The target is a bacterial thioredoxin, a small protein that reduces disulfide bonds in other proteins. The site in question spans a helical face, the neighbouring strands and several loops, and the binder is an antibody Fv.

Target sequence: MTDTQQIITLNQDNFDSTISQGVTLVDFYADWCGPCRMLTPVLEEIVKVMAGKLRVGKVDIDANQKIAGTFSVTSVPTMILFKDGKEVNRLVGLRDLDGLKQFVSTVI

Starting design: VH: EVQLQQSGPELVKPGASVKISCKASGYDFTQYNMNWMKQSPEKSLEWIGEISASKGKATDNQKFKAKATLTVDKSSSTAYMQLKSLTSEDSAVYYCARLISYYWGQGTSVTVSS VL: DIVLTQSPASLAVSLGQRATISCRASESLVYDGFNLLQWYQQKPGQPPKVLIYAATWLLSGVPARFSGSGSGTDFSLNIHPVEEDDIAMYFCQQAKKRQLTFGGGTKLEIK

Modelled complex:
């Protein structure tokens, strides 16, 4: 993005290391999911406003069924907030910027 | 900053093919799908298709399946659209855009003249 | 495919007045409780620029004089007060289906 960290594409190779330290928001999505596409501008804005405080990643559930299964993701979009490798909260469904700010602020 | 830089205007004869490039910079190219749109002289917009920059897999609008082929080159962070068997109905401005349109390329004008 | 019908095709509005642009979908755009419709502005010689997503959610940096309303199949873009900078084409676009479709556009002029 605009001189800050960007949304990280997560897969089996980098998922565990990415969530292991600090606070990471992970968006579970699929290409067939209409609301998932609408969430993209919200995630891009959160990356900008939370630069340095929050890492943001995304997981394609069709390509990463094991990761989705591990966290029992049964609908999309699902956003899971991790702190130091452990799930601390989750949201299911589309949220606007203020809703997502409120969600991540519970941990930051 | 995110930029999508498209190749320059094309003036071509009927029956020819063109390949339009869309070079991405300012972000990790593999993180987002690339979309292609056609804007006719009457100003209507049509979605041509979407390609996953990471997987190289395209989902095409059925209307354009025989007309357009979408590809990516990850090493150069460039998406491509090839238009074939051109007719005057293909004369338009073509855009690449990153998913749901935060960022659009500047457009590539294709003029098919006999 | 979901057909989006915009009206009017052209609209002339005095500075400071309200412009209202309609978009009607051939089927409901509700998915999982959300209206999956965007509004775009396209100034001459430029690519389209998104103003509103999810029918009513204003994108960061877009002036508050722009607003979206409606649900299901009937949606509106409102501009109040209209300023000279608002001379543009306006399009609606649905994202409920993977096959994205756009409205035919509405040209806004200042009179």
């Amino acid at each position: 993005m605009t001189d800050t960290q960007q949304i990280i594409t997560l897969n089996q190779d980098n998922f565990d290391s990415t969530i292991s330290q600090g606070v990471t928001l992970v968006d579970f999505y699929a290409d067939w999911c209409g609301p998932c596409r609408m969430l993209t501008p919200v995630l891009e804005e959160i990356v900008k406003v939370m630069a340095g405080k929050l890492r943001v990643g995304k997981v394609d559930i069709d390509a990463n069924q094991k990761i989705a299964g591990t966290f029992s993701v049964t609908s999309v979009p699902t956003m899971i907030l991790f702190k130091d490798g452990k799930e601390v909260n989750r949201l299911v469904g589309l949220r606007d910027l203020d809703g997502l700010k409120q969600f991540v602020s519970t941990v930051i | 900053e995110v930029q999508l830089q498209q190749s320059g205007p094309e003036l071509v004869k009927p029956g020819a093919s063109v390949k339009i490039s869309c070079k991405a910079s300012g972000y990790d190219f593999t993180q987002y799908n690339m979309n292609w749109m056609k804007q006719s002289p009457e100003k209507s917009l049509e979605w041509i298709g979407e390609i996953s920059a990471s997987k190289g897999k395209a989902t095409d609008n059925q209307k354009f399946k025989a007309k357009a082929t979408l590809t990516v080159d990850k090493s150069s962070s460039t998406a491509y659209m090839q238009l074939k068997s051109l007719t005057s109905e293909d004369s338009a401005v073509y855009y690449c855009a990153r998913l749901i349109s935060y960022y659009w390329g500047q457009g590539t004008s294709v003029t098919v003249s006999s | 495919d979901i057909v989006l019908t915009q009206s009017p095709a052209s609209l002339a509005v005095s500075l400071g007045q309200r412009a209202t642009i309609s978009c009607r979908a051939s089927e409901s755009l509700v998915y999982d409780g959300f209206n999956l419709l965007q509004w775009y502005q396209q100034k001459p010689g430029q690519p389209p620029k998104v103003l509103i997503y999810a029918a009513t959610w204003l994108l960061s940096g877009v002036p508050a004089r722009f607003s979206g309303s409606g649900s299901g199949t009937d949606f509106s873009l409102n501009i109040h007060p209209v300023e000279e900078d608002d001379i543009a084409m306006y399009f609606c676009q649905q994202a409920k289906k993977r096959q994205l479709t756009f409205g035919g556009g509405t040209k806004l002029e200042i009179k």

Residues are numbered sequentially along each chain, not by an antibody numbering scheme. At the outset, the heavy chain reaches the target's Q6, I7, D31, K58 and D60, the light chain covers P35, M38 and L94 to D96, and both meet the helix carrying R37 and P41.

Each round tests one or two substitutions against the working design, the best so far. However plausible they look, all structures and binding effects here are computed, not measured.

## Round 1: CDR-H2

Is heavy-chain S54Y a gain-of-affinity substitution?

Prediction: Yes, modelled affinity improves. The serine has no steady contact, whereas the tyrosine packs against the target's T9, D60 and A63, and heavy-chain K55 now packs on the latter two as well. The larger ring probably covers surface that serine cannot reach. Although heavy-chain Y102 loses its hold on target P41 and E44, S54Y enters the working design.

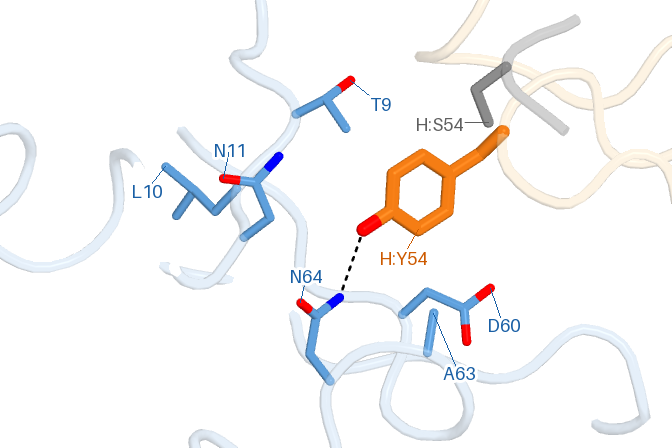
Heavy-chain S54Y near target T9, D60 and A63, with the old side chain in gray, the new one in orange and target residues in blue. Only one of the repeated predictions is pictured each time, with dashes for its possible hydrogen bonds; the discussion ignores those that don't recur across predictions.

## Round 2: CDR-L1

Does light-chain L36K raise binding?

Prediction: It doesn't; it lowers computed binding sharply. The leucine rests against the target's P35, M38 and L94, but the lysine variant cannot be placed on the target with any confidence. A charge is probably costly in such a nonpolar patch. The leucine stays.

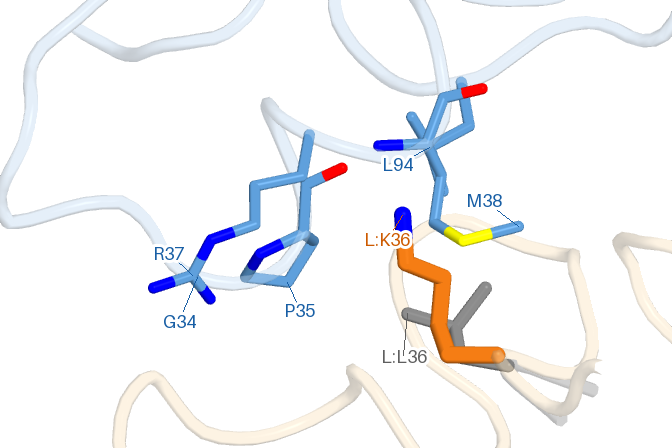
Light-chain L36K, laid onto the earlier design's pose, near target P35, M38 and L94.

## Round 3: CDR-L3

Does light-chain L100K disrupt the binder's association with the target?

Prediction: Yes, modelled association is severely disrupted. The leucine lies against target R37, whose long stem offers a nonpolar surface. With lysine, no reliable binding arrangement emerges, possibly because the two positive charges repel. The substitution is dropped.

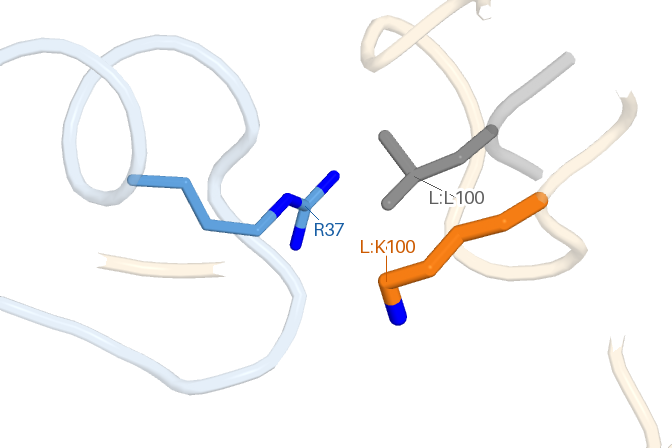
Light-chain L100K beside target R37.

## Round 4: CDR-H3

Could you tell me whether heavy-chain Y102R makes this a weaker binder?

Prediction: Not weaker; it is expected to be stronger, in fact. Neither the tyrosine, at this stage, nor the arginine holds a steady contact with the target, so the contacts do not explain the gain. Y102R is carried forward.

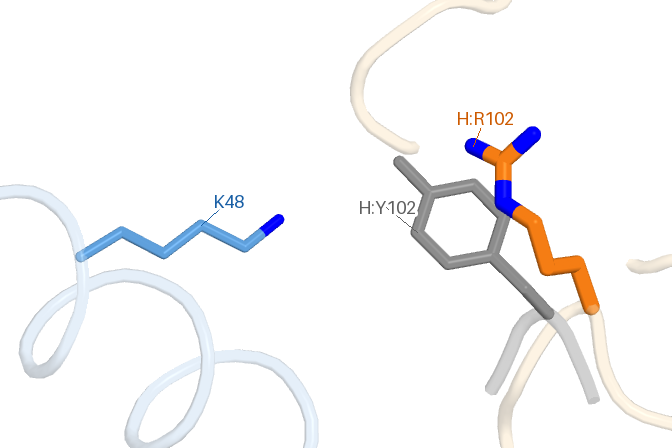
Heavy-chain Y102R with target K48.

## Round 5: CDR-H1

How do heavy-chain D28V and Q31A together change binding?

Prediction: They boost computed binding. The aspartate only grazes the target's Q6 and T9, while the valine packs on Q6, I7 and I8. The alanine keeps the glutamine's contact with I7 and adds backbone hydrogen bonds to target T9 and K58. Heavy-chain G26 and T30 also gain backbone hydrogen bonds, to Q6 and T9 respectively.

A less polar, less bulky loop seems to settle closer to the target's strand. Both substitutions are kept, though their contributions cannot be separated.

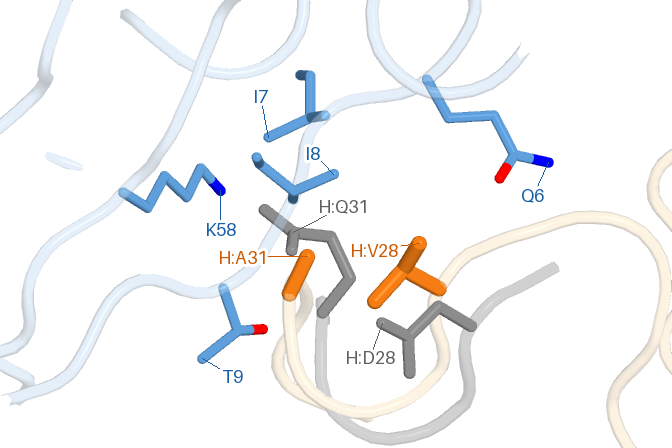
Heavy-chain D28V and Q31A near target Q6, I7, I8, T9 and K58.

## Round 6: The light-chain framework

Is light-chain Y53W a gain-of-affinity substitution?

Prediction: No, modelled affinity is essentially unchanged. Tryptophan covers the target's M38, P41 and V42 as tyrosine does, and adds packing on D96 and a hydrogen bond to the M38 backbone. Other contacts shift, with light-chain W57 leaving target R95. The extra bulk brings no clear return, and the tyrosine stays.

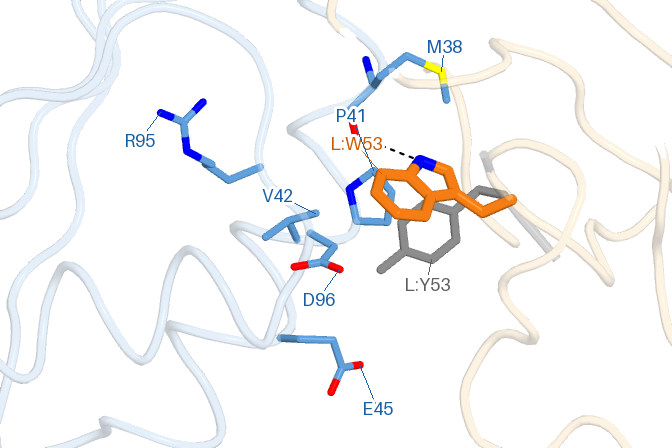
Light-chain Y53W near target M38, P41, V42 and D96.

## Round 7: CDR-H1 and CDR-L1

Do heavy-chain Y27N and light-chain D32I raise binding?

Prediction: They don't; they lower computed binding. Heavy-chain position 27 only brushes target Q6 either way, and the isoleucine gives up the aspartate's faint contact with target G93 and L94.

The damage may be indirect: heavy-chain R98 loses its salt bridge to target E44, and heavy-chain V28 leaves target I8, although heavy-chain Y103 gains packing on E44. Neither substitution can be singled out, and neither is kept.

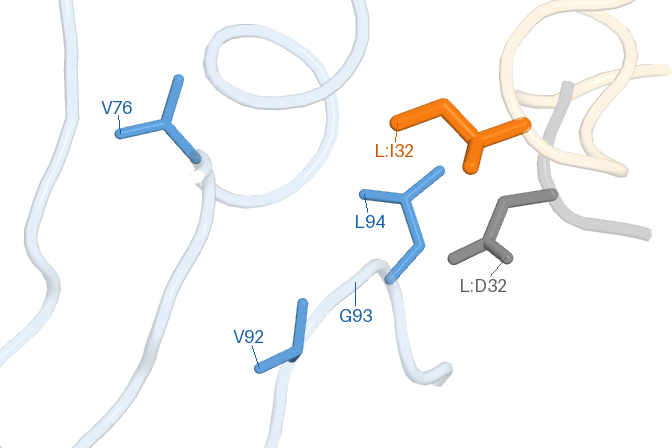
Light-chain D32I near target G93 and L94.

## Round 8: CDR-H3 and CDR-L1

Do heavy-chain S101T and light-chain Y31F disrupt association?

Prediction: No, modelled association is largely unaffected. Like the serine, the threonine only skims the target around E44. The phenylalanine keeps the tyrosine's packing on target P35 and adds L94, while light-chain Y53 loses target V42. The ring appears sufficient for the P35 contact without its hydroxyl. The pair is set aside.

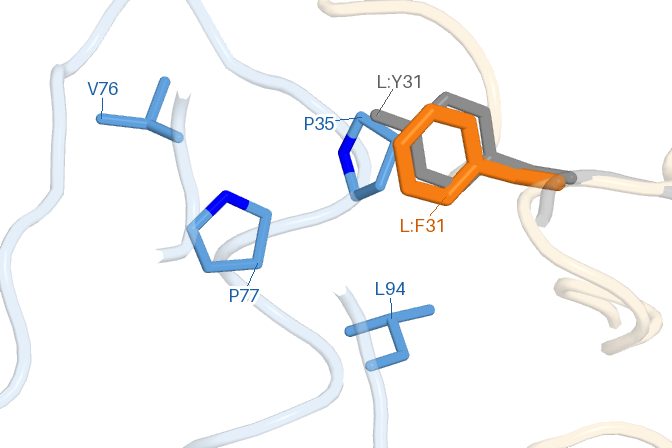
Light-chain Y31F near target P35 and L94.

## Round 9: CDR-H1 and the light-chain framework

Might heavy-chain T30I with light-chain Y53F make this a weaker binder?

Prediction: Not weaker, just about equivalent in the model. The phenylalanine preserves packing on the target's M38, P41 and V42. The isoleucine surrenders the threonine's hydrogen bonds and packing with target T9, and heavy-chain G26 and V28 lose contacts too. Why these losses cost so little is unclear. Neither substitution is adopted.

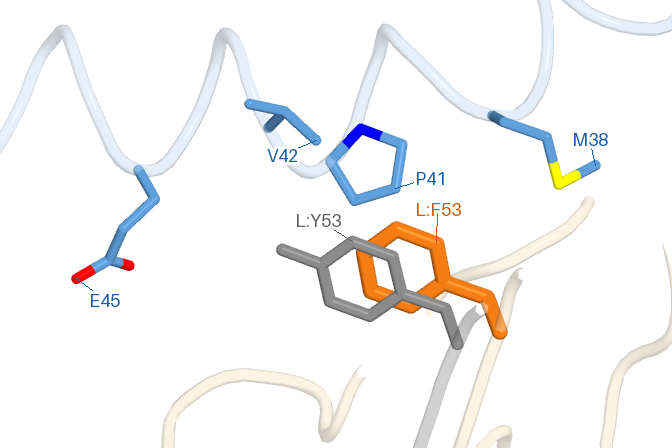
Light-chain Y53F near target M38, P41 and V42.

## Round 10: CDR-H1

How does heavy-chain G26M change binding?

Prediction: It leaves computed binding much as it is. The glycine's backbone hydrogen bond to target Q6 gives way to a glancing contact, and the methionine finds nothing to pack against. That bond seems dispensable, but with no gain the glycine stays.

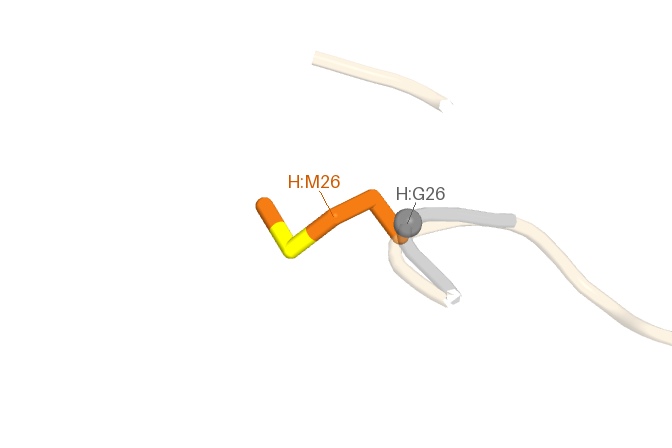
Heavy-chain G26M, with no target residue close enough to be drawn.

## Round 11: CDR-L1

Is light-chain L36A a gain-of-affinity substitution?

Prediction: No, modelled affinity holds about level. The alanine keeps the leucine's contact with target M38 but loses P35, while a hydrogen bond to target E44 passes from heavy-chain Y32 to heavy-chain S101. Since shrinking this side chain is tolerated, the lysine in round 2 probably suffers from its charge or length, more than from the missing leucine. L36A is not kept.

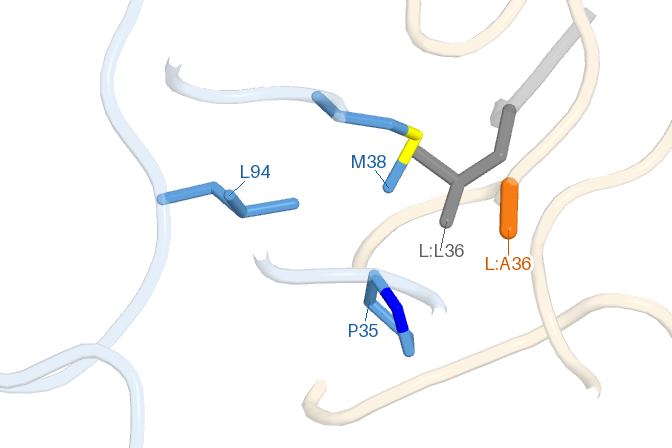
Light-chain L36A near target P35, M38 and L94.

## Round 12: CDR-L1

Do light-chain D32Q and F34Y raise binding?

Prediction: They do, in the model. The tyrosine packs on target L94 as the phenylalanine does, and adds a hydrogen bond to its backbone. The glutamine has no steady contact, where the aspartate brushes target G93 and L94. The new bond is a plausible cause, but removing the negative charge could also matter. Both substitutions join the working design.

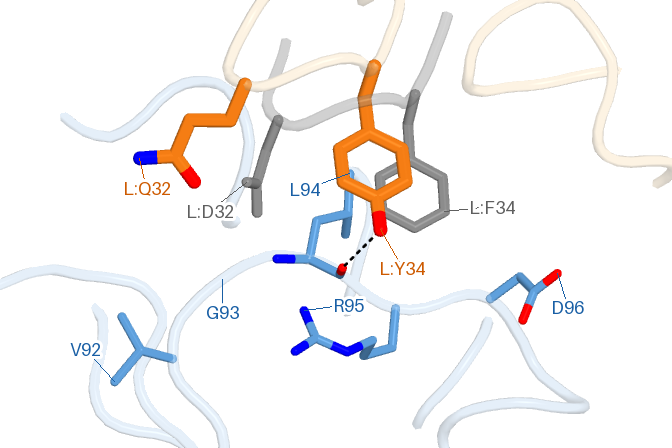
Light-chain D32Q and F34Y near target G93, L94, R95 and D96.

## Round 13: CDR-L2 and CDR-L3

Do light-chain L59Y and K96L disrupt association?

Prediction: No, computed association hardly moves. The tyrosine turns a light touch on target P41 into proper packing, while light-chain position 96 has no steady contact as either lysine or leucine. P41 is already covered by light-chain Y53, so another ring may add little. The working design is unchanged.

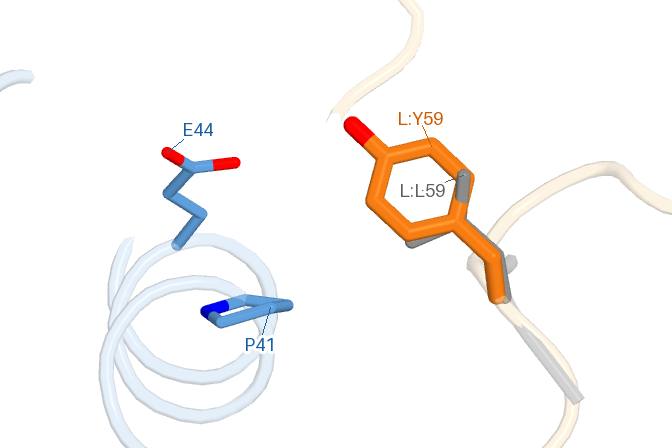
Light-chain L59Y near target P41 and E44.

## Round 14: CDR-L3

Could you tell me whether light-chain A95L makes this a weaker binder?

Prediction: Yes, it is expected to be much weaker. The alanine sits lightly against the target's G34, R37 and M38. The leucine packs on R37, while far away heavy-chain V28 loses target I8. The contacts hardly account for so large a drop, but a bigger side chain may crowd the start of the target's helix. The alanine stays.

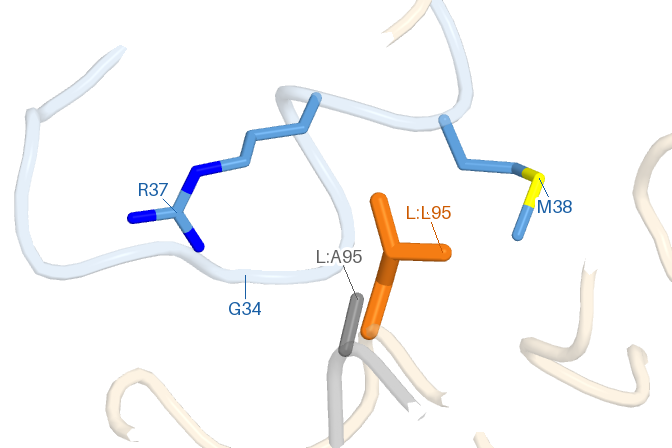
Light-chain A95L near target G34, R37 and M38.

## Round 15: CDR-L3

How does light-chain R98L change binding?

Prediction: It leaves modelled binding about the same. Leucine packs on target W32 as arginine does, and adds a backbone hydrogen bond to target R37. Around target L94, light-chain Y31 and Q32 gain contacts while light-chain W57 loses its own. The W32 contact apparently needs no positive charge. The arginine is retained.

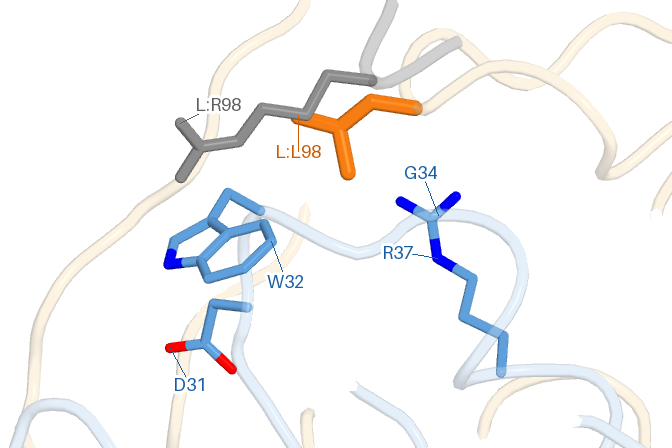
Light-chain R98L near target W32 and R37.

## Round 16: CDR-H3

Is heavy-chain L99G a gain-of-affinity substitution?

Prediction: No, computed affinity is roughly unchanged. By now the leucine only grazes target R37, so the glycine, which has no steady contact, probably forfeits little. The hydrogen bond to the target's L94 backbone also moves from light-chain Y34 to light-chain Q32. L99G is not adopted.

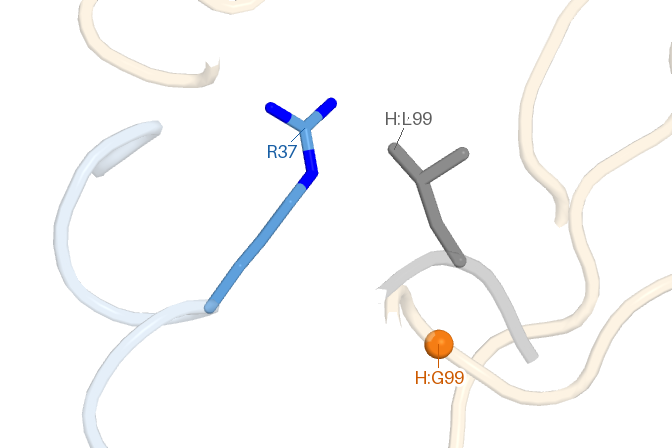
Heavy-chain L99G near target R37.

## Round 17: CDR-H3 and CDR-L1

Do heavy-chain I100R and light-chain Y34M raise binding?

Prediction: They don't; modelled binding falls steeply. The isoleucine packs on target R37 and M38, whereas the arginine trades M38 for P41 and brings its positive charge close to R37. The methionine spreads over target L94, R95 and D96 but loses the tyrosine's hydrogen bond. Heavy-chain V28 and T30 also lose contacts.

Repulsion from R37 would echo round 3, though this pairing cannot establish it. Both substitutions are dropped.

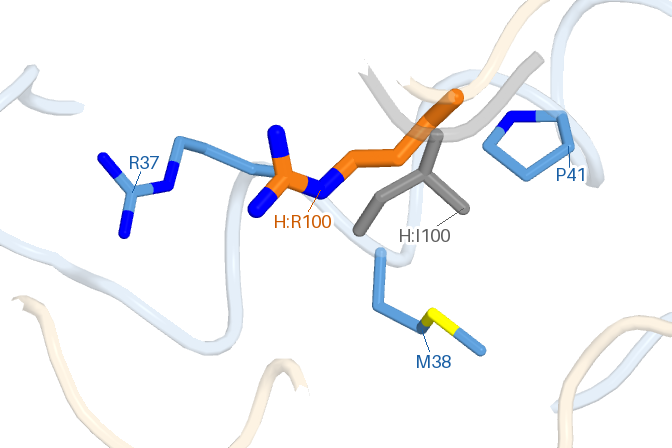
Heavy-chain I100R near target R37, M38 and P41.

## Round 18: CDR-H2

Do heavy-chain E50M and Y54N disrupt association?

Prediction: Yes, computed association is disrupted. The methionine packs on target D31 but sacrifices the glutamate's salt bridge to target R37. The asparagine only skims the target's T9, D60 and A63, where the tyrosine packs. Either loss could be responsible, and the second fits round 1. Neither substitution is kept.

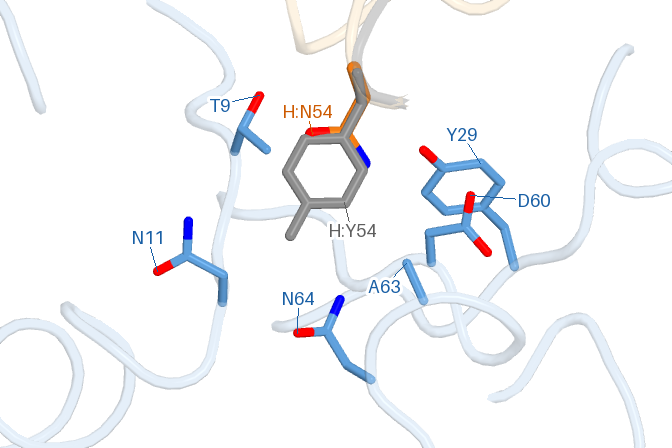
Heavy-chain Y54N near target T9, D60 and A63.

## What this target wants

The best design is the one from round 12, combining heavy-chain D28V, Q31A, S54Y and Y102R with light-chain D32Q and F34Y. It is predicted to bind far better than the starting design, with a confidently modelled interface.

Final design: VH: EVQLQQSGPELVKPGASVKISCKASGYVFTAYNMNWMKQSPEKSLEWIGEISAYKGKATDNQKFKAKATLTVDKSSSTAYMQLKSLTSEDSAVYYCARLISRYWGQGTSVTVSS VL: DIVLTQSPASLAVSLGQRATISCRASESLVYQGYNLLQWYQQKPGQPPKVLIYAATWLLSGVPARFSGSGSGTDFSLNIHPVEEDDIAMYFCQQAKKRQLTFGGGTKLEIK

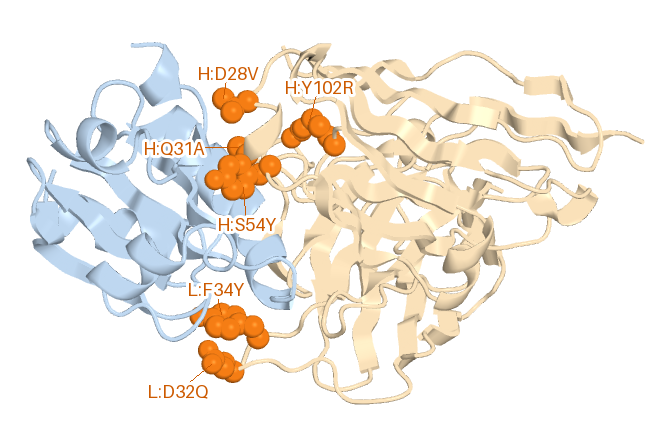
The final complex, with the target in pale blue, the binder in pale orange and side chains that differ from the start as orange spheres.

On the heavy chain, the predictions favor a large ring at position 54, over the target's T9, D60 and A63, and the compact nonpolar pair V28 and A31 along target Q6 to T9. Heavy-chain R102 is favored too, for no visible reason. The best design also keeps salt bridges from heavy-chain E50 to target R37, heavy-chain K55 to target D31 and D60, and heavy-chain R98 to target E44, though none is tested alone.

On the light chain, they favor uncharged cover for the target's P35, M38, P41 and V42: aromatic rings at positions 31 and 53, and a nonpolar residue at 36, where leucine and alanine both serve. By target L94, light-chain Y34 paired with Q32 does best.

Around target R37, the predictions favor nonpolar packing from heavy-chain I100 and light-chain L100, with a small residue at light-chain position 95. They argue against extra bulk at that position, a charge at light-chain position 36, and new positive side chains beside R37.